Interviewer: The target is a Bacillus single-stranded DNA-binding protein: MSNASNIFMLTGHTGKKLTKVIQGEKTFVYVSLAVKRNFKNSMGEYETDWVNLVAYNKVADYLDGLEAGSLLSVLGYISSFKKIKDNQVTQDQSLVIEQFNILNRKGAKS

The starting antibody Fv, numbered sequentially along each chain, is: VH: QVQLQQPGTELVKPGASVKLSCKASGYTSIFSTMHWVKQRPGQGLEWIGHIFPLNGEINYNEKFKRMATLTVDKSSSTAYMQLSSLTSEDSAVYYCARSQFGQLQLKDYWGQGTSVTVSS VL: EIQMTQTTSSLSASLGDRVTISCRASQDVRPILNWYQQKPDGTVKLLIYYADELESGVPSRFSGSGSGTDYSLTISNLEQEDIATYFCQQEYYDPLTFGGGTKLEIK

Folding the sequences together gives this model.
């Protein structure tokens, strides 16, 4: 569960069909959201932020199979972790989905 | 604990409109979605649609899109459904229900329902 | 639209019995399936979500199972308060759809 010190909220459209991945004992789904900015750039156009997120376990199971172009609202936290590359410790981040609302479920055309 | 209050009954003439209310009290999350569900006597349940108050997104069941309009008044924590051009087929109990934006979006709270009777 | 079929519309059982209510989806709903209880006074509450997860505050004598297209709700040690109509509901496809309901009576 997110706490007041570490929380994000995003609403956007999924970029691809969500497909659960099993790796060892872990189950997760990668989510790519297209989040449209609500202001114009210097060219008069609205830009899209593509945000990568991850969901684990039961959240991943529930999101598995959601079609591309579905409107999804997510809430979660930003985790950090360390990597060792070329004898240097670097820090990376992932956006972990804890809660969601599927606002429009894009289905296969009938 | 969340409670959803709905008026008990509404009498409406054919061809008229009615606006049904659903007032939320107790703890509520701004991430919750409000659903509306129809139940005719002796029949099952039909999902009408939902509204997401945070950003105003609405998803209608296509069957109801031409006669139902969902709105929300955040300042009073009240959701509304307007039903228009009513016929006797629209006589039913109408429930509001919340899908909390919680663990897996599955924790529903239901109002007691409003019984709408359409008659001359 | 996904058809949810509860072939048993009415079921009679004795107190203390174990009853099972069935629900079949017209397509795989990826066990995104819920069970609701509607009491005679019209009160509706969620019992089971994700086919087998017990909602908070629901007695453990309720359980759910199933996957794909076939699902069931089981009530062990039937009690007087369990007199109700039980609905399954899929949440994977739009529009959300409910089964026709199974009315449980105590004989």
């Amino acid at each position: 569960m997110s706490n007041a010190s570490n929380i994000f909220m995003l609403t956007g459209h999924t970029g691809k069909k969500l497909t659960k991945v099993i790796q060892g004992e872990k189950t997760f789904v990668y989510v790519s959201l297209a989040v449209k900015r609500n202001f114009k750039n210097s060219m008069g156009e609205y830009e899209t932020d593509w945000v990568n997120l991850v969901a684990y376990n039961k959240v991943a199971d529930y999101l598995d199979g959601l079609e591309a172009g579905s409107l999804l609202s997510v809430l979660g936290y930003i985790s950090s972790f360390k990597k060792i590359k070329d004898n240097q410790v670097t820090q990376d981040q992932s956006l972990v989905i804890e809660q969601f609302n599927i606002l429009n479920r894009k289905g296969a055309k009938s | 604990q969340v409670q959803l209050q709905q008026p008990g009954t509404e009498l409406v003439k054919p061809g008229a409109s009615v606006k049904l209310s659903c007032k939320a009290s107790g703890y509520t999350s701004i991430f919750s979605t409000m659903h509306w569900v129809k139940q005719r006597p002796g029949q099952g349940l039909e999902w009408i649609g939902h509204i997401f108050p945070l950003n105003g997104e609405i998803n209608y069941n296509e069957k109801f899109k031409r006669m139902a309009t969902l709105t929300v008044d955040k300042s009073s924590s009240t959701a509304y459904m307007q039903l228009s051009s009513l016929t006797s087929e629209d006589s039913a109990v109408y429930y509001c229900a919340r899908s909390q934006f919680g663990q897996l979006q599955l924790k529903d709270y239901w109002g007691q329902g409003t019984s709408v009777t359409v008659s001359s | 639209e996904i058809q949810m079929t509860q072939t048993t519309s009415s079921l009679s059982a004795s107190l203390g019995d174990r009853v099972t209510i069935s629900c079949r989806a017209s397509q795989d709903v990826r066990p995104i399936l819920n069970w609701y209880q509607q009491k005679p006074d019209g009160t509706v509450k969620l019992l089971i979500y994700y086919a087998d997860e017990l909602e908070s505050g629901v007695p453990s004598r309720f359980s759910g199972s199933g996957s794909g297209t076939d699902y069931s709700l089981t009530i062990s040690n039937l009690e007087q308060e369990d007199i109700a109509t039980y609905f399954c509901q899929q949440e994977y496809y739009d529009p959300l759809t409910f089964g026709g309901g199974t009315k449980l009576e105590i004989k």

Designer: Every structure and every effect on binding here comes from computation, not experiment.

Interviewer: The first step is heavy L54G + heavy L106A + light L96G. Heavy Leu54 rests on target Met9, heavy Leu106 has no lasting contact, and light Leu96 grazes target Arg105. What happens?

Designer: Predicted binding is reduced, and the antibody has no reliable placement. Trimming three leucines may remove both nonpolar contact and support for the loops. The starting design remains the template, the one we build on.

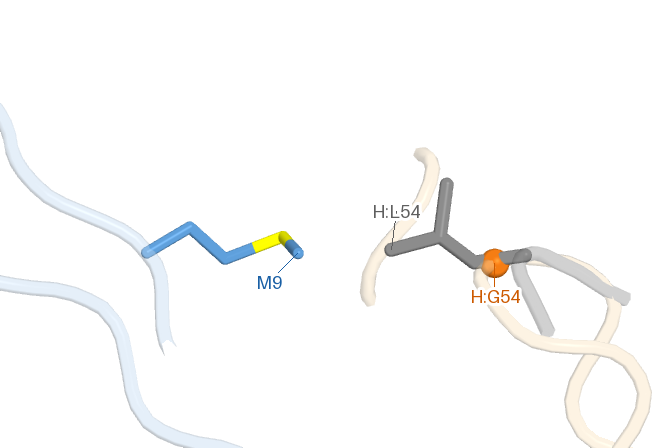
Heavy L54G, overlaid on the earlier pose near target Met9, with the old side chain gray, the new orange and the target blue. The close-ups each come from a single predicted structure, whose polar contacts are dashed; the text goes by what most predictions agree on, which may be fewer bonds.

Interviewer: What about light Y92R? The tyrosine lies against target Gly65 and hydrogen-bonds to its backbone.

Designer: That brings a large predicted gain and becomes the template. The local contacts don't explain it: Arg92 gives up that bond and sits near the like-charged target Lys17, while light Arg30 loses its salt bridge to target Asp64. The benefit may lie elsewhere, as heavy Asn59 now bonds to the target's Leu103 backbone and light Leu96 settles against target Arg105.

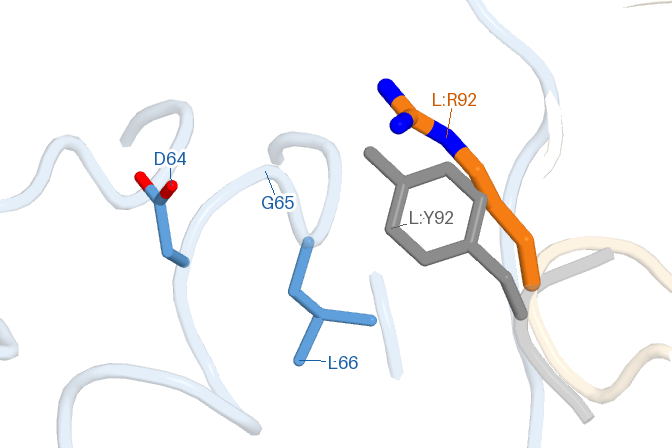
Light Y92R beside target Asp64, Gly65 and Leu66.

Interviewer: Next is heavy F31P + T33I + F52W. Phe31 covers target Met9, Ser73, Val74, Leu75, Gln99 and Phe100. Its backbone and Thr33 both hydrogen-bond to target Asn101, and Phe52 meets target Ser73 and Leu103.

Designer: The modelled interaction gets much weaker, with no dependable pose. Proline constrains the backbone, isoleucine lacks threonine's hydroxyl, and tryptophan needs more room. Any of these could disturb the fit against the target's strands.

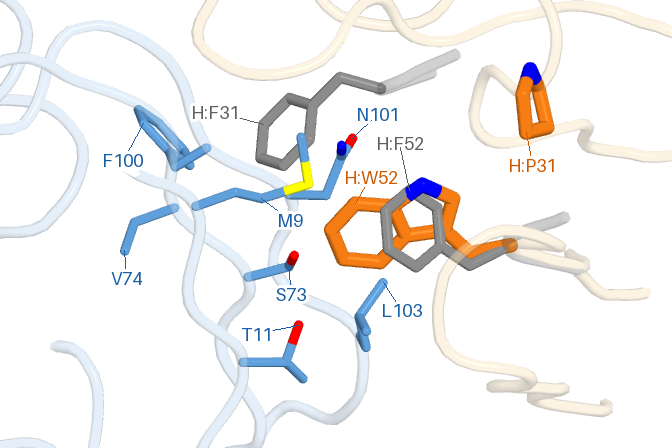
Heavy F31P and F52W, overlaid on the earlier pose near target Met9, Ser73, Asn101 and Leu103.

Interviewer: And heavy S32A + heavy F52G + light R92S? Ser32 brushes target Asn101, Phe52 covers target Ser73 and Leu103, and Arg92 is near target Lys17.

Designer: A large predicted loss. Ala32 still brushes Asn101 and Ser92 just reaches target Arg105, but Gly52 makes no lasting contact. Uncovering Leu103 is a plausible cost, though the swaps aren't separated.

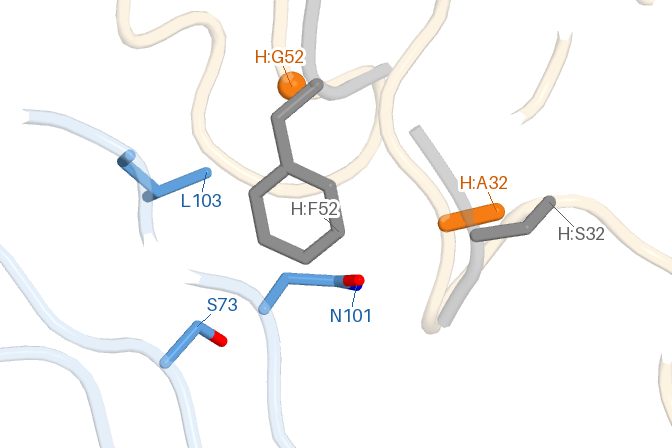
Heavy F52G and S32A by target Ser73, Asn101 and Leu103.

Interviewer: Take heavy F31Y + S32N + Q103E. Phe31 and Ser32 sit as before, and Gln103 hydrogen-bonds to target Glu98, including backbone to backbone.

Designer: This is predicted to bind far worse, despite some new contacts elsewhere. Tyr31 keeps only target Met9, Asn32 disengages, and Glu103 loses the bonds to Glu98. The added hydroxyl may not suit the largely nonpolar patch, and two glutamates probably repel.

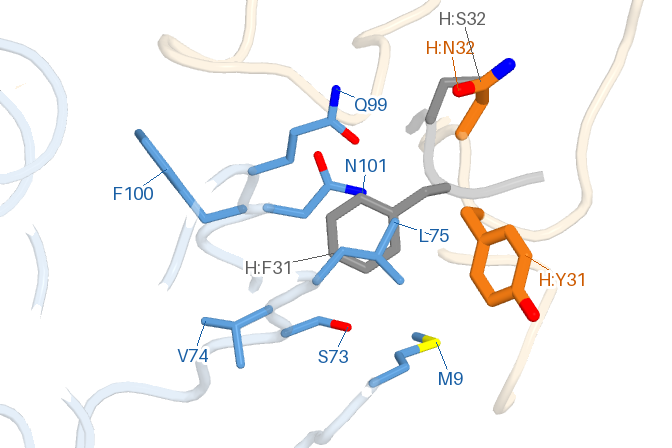
Heavy F31Y and S32N near target Met9, Leu75, Phe100 and Asn101.

Interviewer: How about heavy L54I + light D94S? Leu54 touches target Met9. Asp94 lies against target Arg105, forming a salt bridge and a hydrogen bond to its backbone.

Designer: Predicted binding is sharply reduced, and the placement becomes uncertain. Serine cannot supply the negative charge, though isoleucine's different branching might also matter.

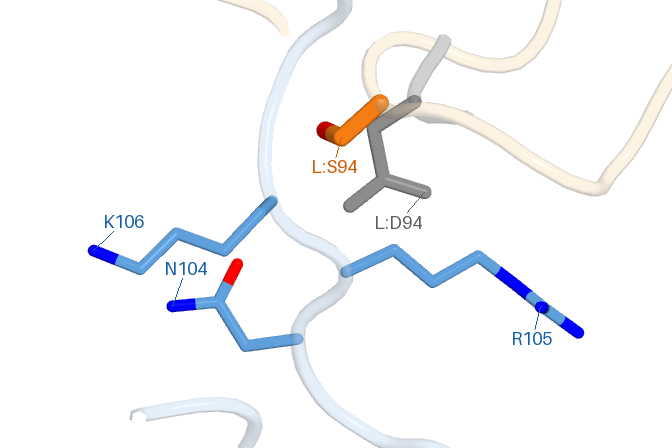
Light D94S near target Asn104, Arg105 and Lys106.

Interviewer: Then light D94Y alone, replacing that same partner of target Arg105?

Designer: It gives a large predicted loss, again without a trustworthy pose. Here the position is isolated. Since both a small and a large neutral residue appear in losing designs, the likely need is aspartate's compact negative charge.

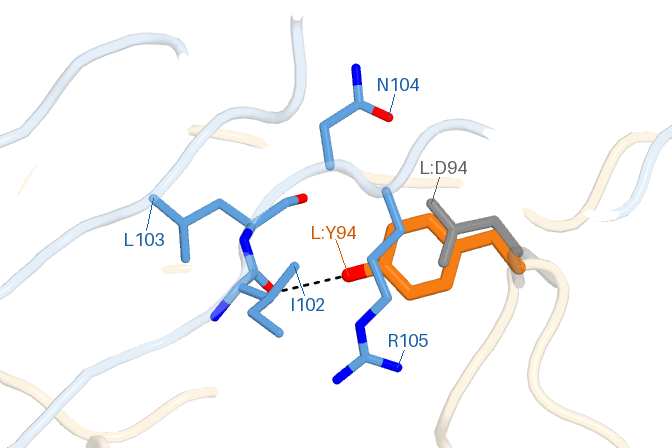
Light D94Y near target Ile102, Leu103, Asn104 and Arg105.

Interviewer: Light I32F changes a residue that only skims target Tyr62. How does it fare?

Designer: The modelled interaction gets weaker. The ring skims target Tyr62, Asp64, Gly65 and Ile102 without seating firmly, and light Ile2 and Gln27 gain contacts with the target's tail. Extra reach apparently isn't enough, but the contacts leave the loss unexplained.

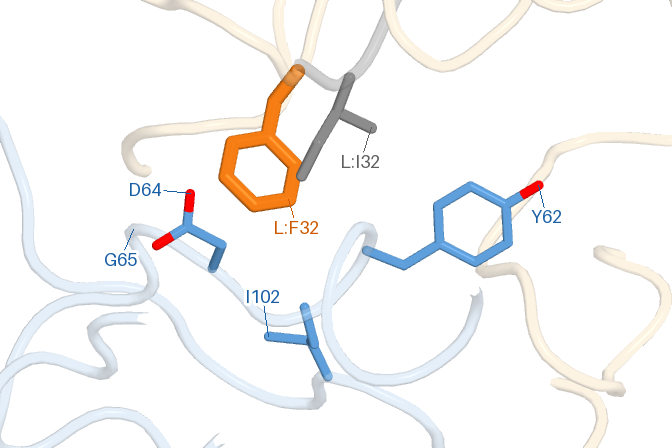
Light I32F among target Tyr62, Asp64, Gly65 and Ile102.

Interviewer: Now heavy N59Y + G102Y. Asn59 bonds to the target's Leu103 backbone, and Gly102 lightly touches target Glu98 and Gln99.

Designer: Predicted binding is reduced. Tyr59 lies against target Leu71, Leu103 and Asn104 but forfeits the hydrogen bond, while Tyr102 only grazes Gln99. The added bulk may not repay the lost bond.

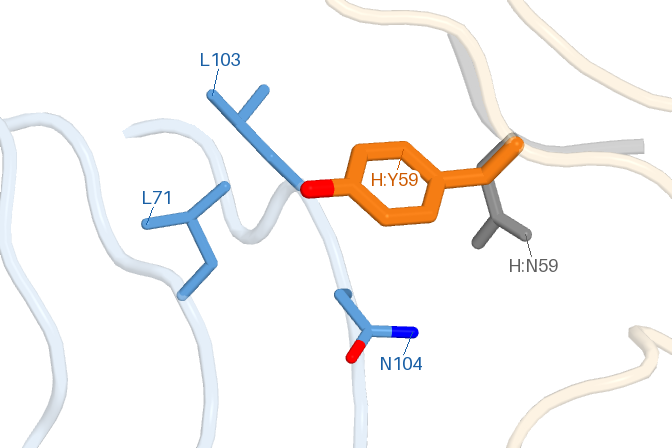
Heavy N59Y by target Leu71, Leu103 and Asn104.

Interviewer: What of heavy F101N + light I32F? Phe101 contacts target Val59, Tyr62 and Phe100, pairing backbones with Phe100. Ile32 skims Tyr62.

Designer: Predicted binding is essentially unchanged, so the template stays. Asn101 of the heavy chain merely brushes target Gln99, and light Phe32 stays loosely engaged. New contacts may compensate, including heavy Asn55 bonding to target Thr11. In this combination, the ring at heavy 101 seems dispensable.

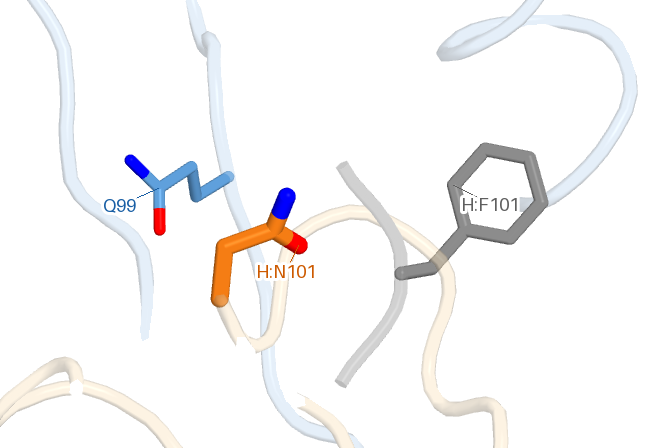
Heavy F101N near target Gln99, with the old binder overlaid on the new pose.

Interviewer: Consider heavy E57Y + F101Y. Glu57 lies on target Leu71 and Leu103, and Phe101 has the contacts just described.

Designer: The pair is predicted to bind better and becomes the template. Tyr57 covers the same leucines, which plausibly suit a ring better than a charge. Tyr101 keeps Tyr62, Phe100 and the backbone pairing, and light Arg92 now rests on target Gly65. Neither swap can take the credit alone.

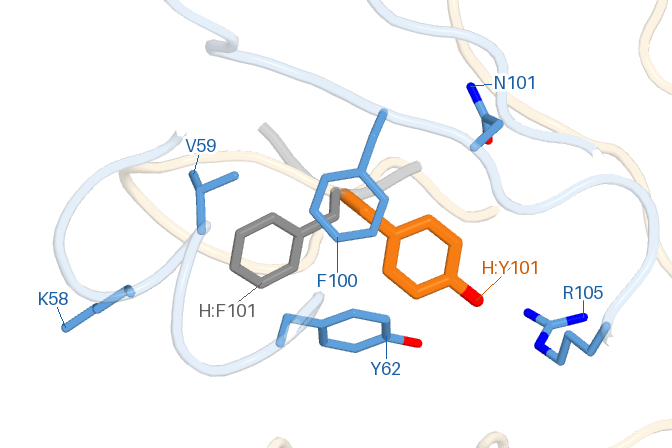
Heavy F101Y near target Val59, Tyr62 and Phe100.

Interviewer: Next comes heavy G102T + heavy L104D + light E53D. Gly102 grazes target Val59, Glu98 and Gln99, Leu104 has no stable contact, and Glu53 forms a salt bridge with target Lys58.

Designer: A predicted gain, and all three carry forward. Thr102 nestles against Gln99, Asp104 stays unengaged, and Asp53 keeps the bridge. Light Tyr49 gains contact with target Tyr62, and light Arg30 regains target Asp64. A modest side chain at heavy 102 may fit where tyrosine didn't, though that swap isn't isolated.

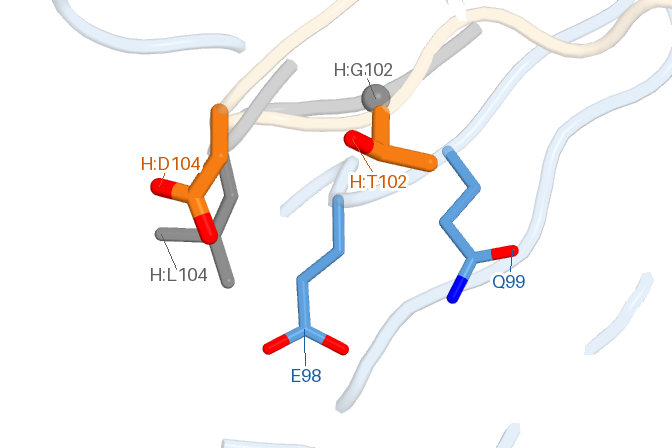
Heavy G102T and L104D near target Glu98 and Gln99.

Interviewer: And heavy Y57L + light I32L + light Y93R? Tyr57 spans target Leu71, Leu103 and Asn104, Ile32 skims target Tyr62, and Tyr93 lies on target Gly107 and Ala108.

Designer: The modelled interaction holds about level, and the template stands. Leu57 retains only Leu103, Leu32 sits closer on Tyr62, and Arg93 keeps Ala108 while bridging to target Glu67. Light Glu91 gains a salt bridge as light Arg30 loses one, so gains and losses may cancel.

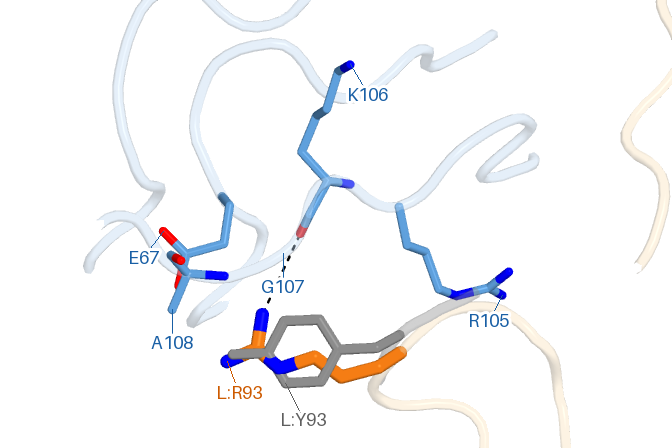
Light Y93R by target Glu67, Gly107 and Ala108.

Interviewer: What about heavy F31I + heavy Q100T + light Y50F? Phe31 covers the patch around target Met9 and Leu75, Gln100 hydrogen-bonds to target Gln99, and Tyr50 lies against target Asp61 and Tyr62.

Designer: Predicted binding is improved, making this the template. Ile31 keeps the whole patch and the backbone bond to target Asn101, and Phe50 keeps both partners. Thr100 makes only slight contact, but heavy Ser29 now bonds to Gln99 and heavy Ile30 reaches Met9. Heavy Thr33 trades its Asn101 bond for close contact, and light Arg30 loses its bridge. The group may let the first heavy loop seat better.

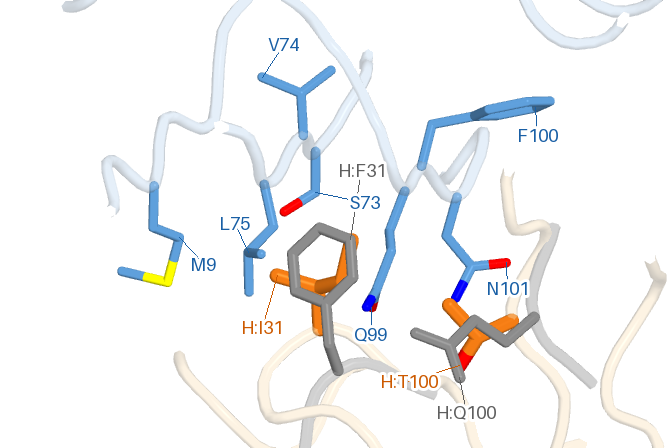
Heavy F31I and Q100T near target Met9, Leu75, Gln99 and Asn101.

Interviewer: Then heavy T100D + light Y49W + light Y93E? Thr100 brushes target Gln99, Phe100 and Asn101, the framework residue Tyr49 touches target Tyr62, and Tyr93 rests on target Gly107.

Designer: There is no clear predicted change, so these swaps are left behind. Asp100 and Glu93 keep their predecessors' contacts, and Trp49 adds target Lys58. Heavy Tyr101 gains a hydrogen bond to Tyr62, while heavy Ser29 loses its bond to Gln99, perhaps an even trade.

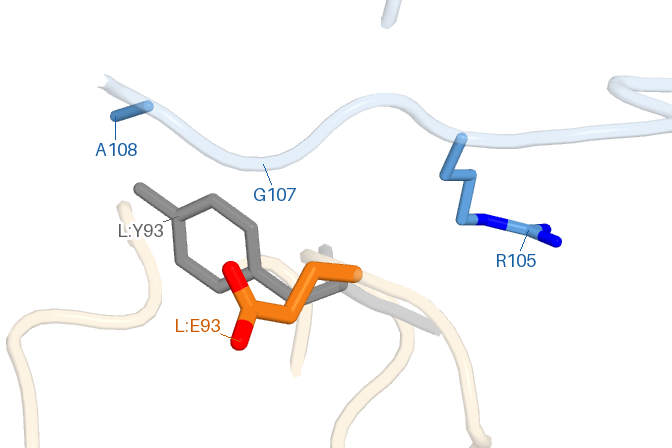
Light Y93E by target Arg105, Gly107 and Ala108.

Interviewer: Which design comes out best overall?

Designer: The one carrying heavy F31I + E57Y + Q100T + F101Y + G102T + L104D and light Y50F + E53D + Y92R. It has a confidently modelled interface and is predicted to bind far better than the start.

Its sequence is: VH: QVQLQQPGTELVKPGASVKLSCKASGYTSIISTMHWVKQRPGQGLEWIGHIFPLNGYINYNEKFKRMATLTVDKSSSTAYMQLSSLTSEDSAVYYCARSTYTQDQLKDYWGQGTSVTVSS VL: EIQMTQTTSSLSASLGDRVTISCRASQDVRPILNWYQQKPDGTVKLLIYFADDLESGVPSRFSGSGSGTDYSLTISNLEQEDIATYFCQQERYDPLTFGGGTKLEIK

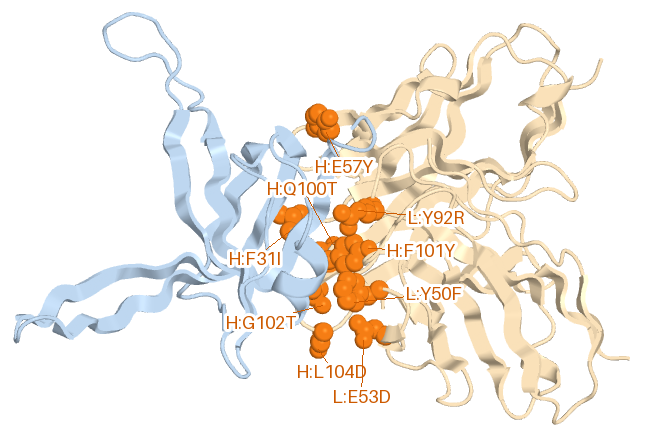
The whole final complex, with the target pale blue, the binder pale orange and side chains that differ from the start as orange spheres.

Interviewer: So what does this target want from a binder?

Designer: The predictions favor nonpolar cover for its strands: isoleucine or phenylalanine at heavy 31 over Met9 and Leu75, with heavy Phe52 and Tyr57 around Leu103. They favor hydrogen bonds along the target backbone, from heavy Gln103 to Glu98, heavy Tyr101 to Phe100, and heavy His50 and Asn59 to Leu103. At the target's helix, rings at light 49 and 50 meet Tyr62, and an acid at light 53 pairs with Lys58.

Single swaps give the clearest guidance: keep light Asp94 against target Arg105, prefer arginine to tyrosine at light 92, and avoid phenylalanine alone at light 32. More tentatively, since the swaps came in groups, the predictions disfavor proline or tyrosine at heavy 31, glycine or tryptophan at heavy 52, and an acid facing target Glu98.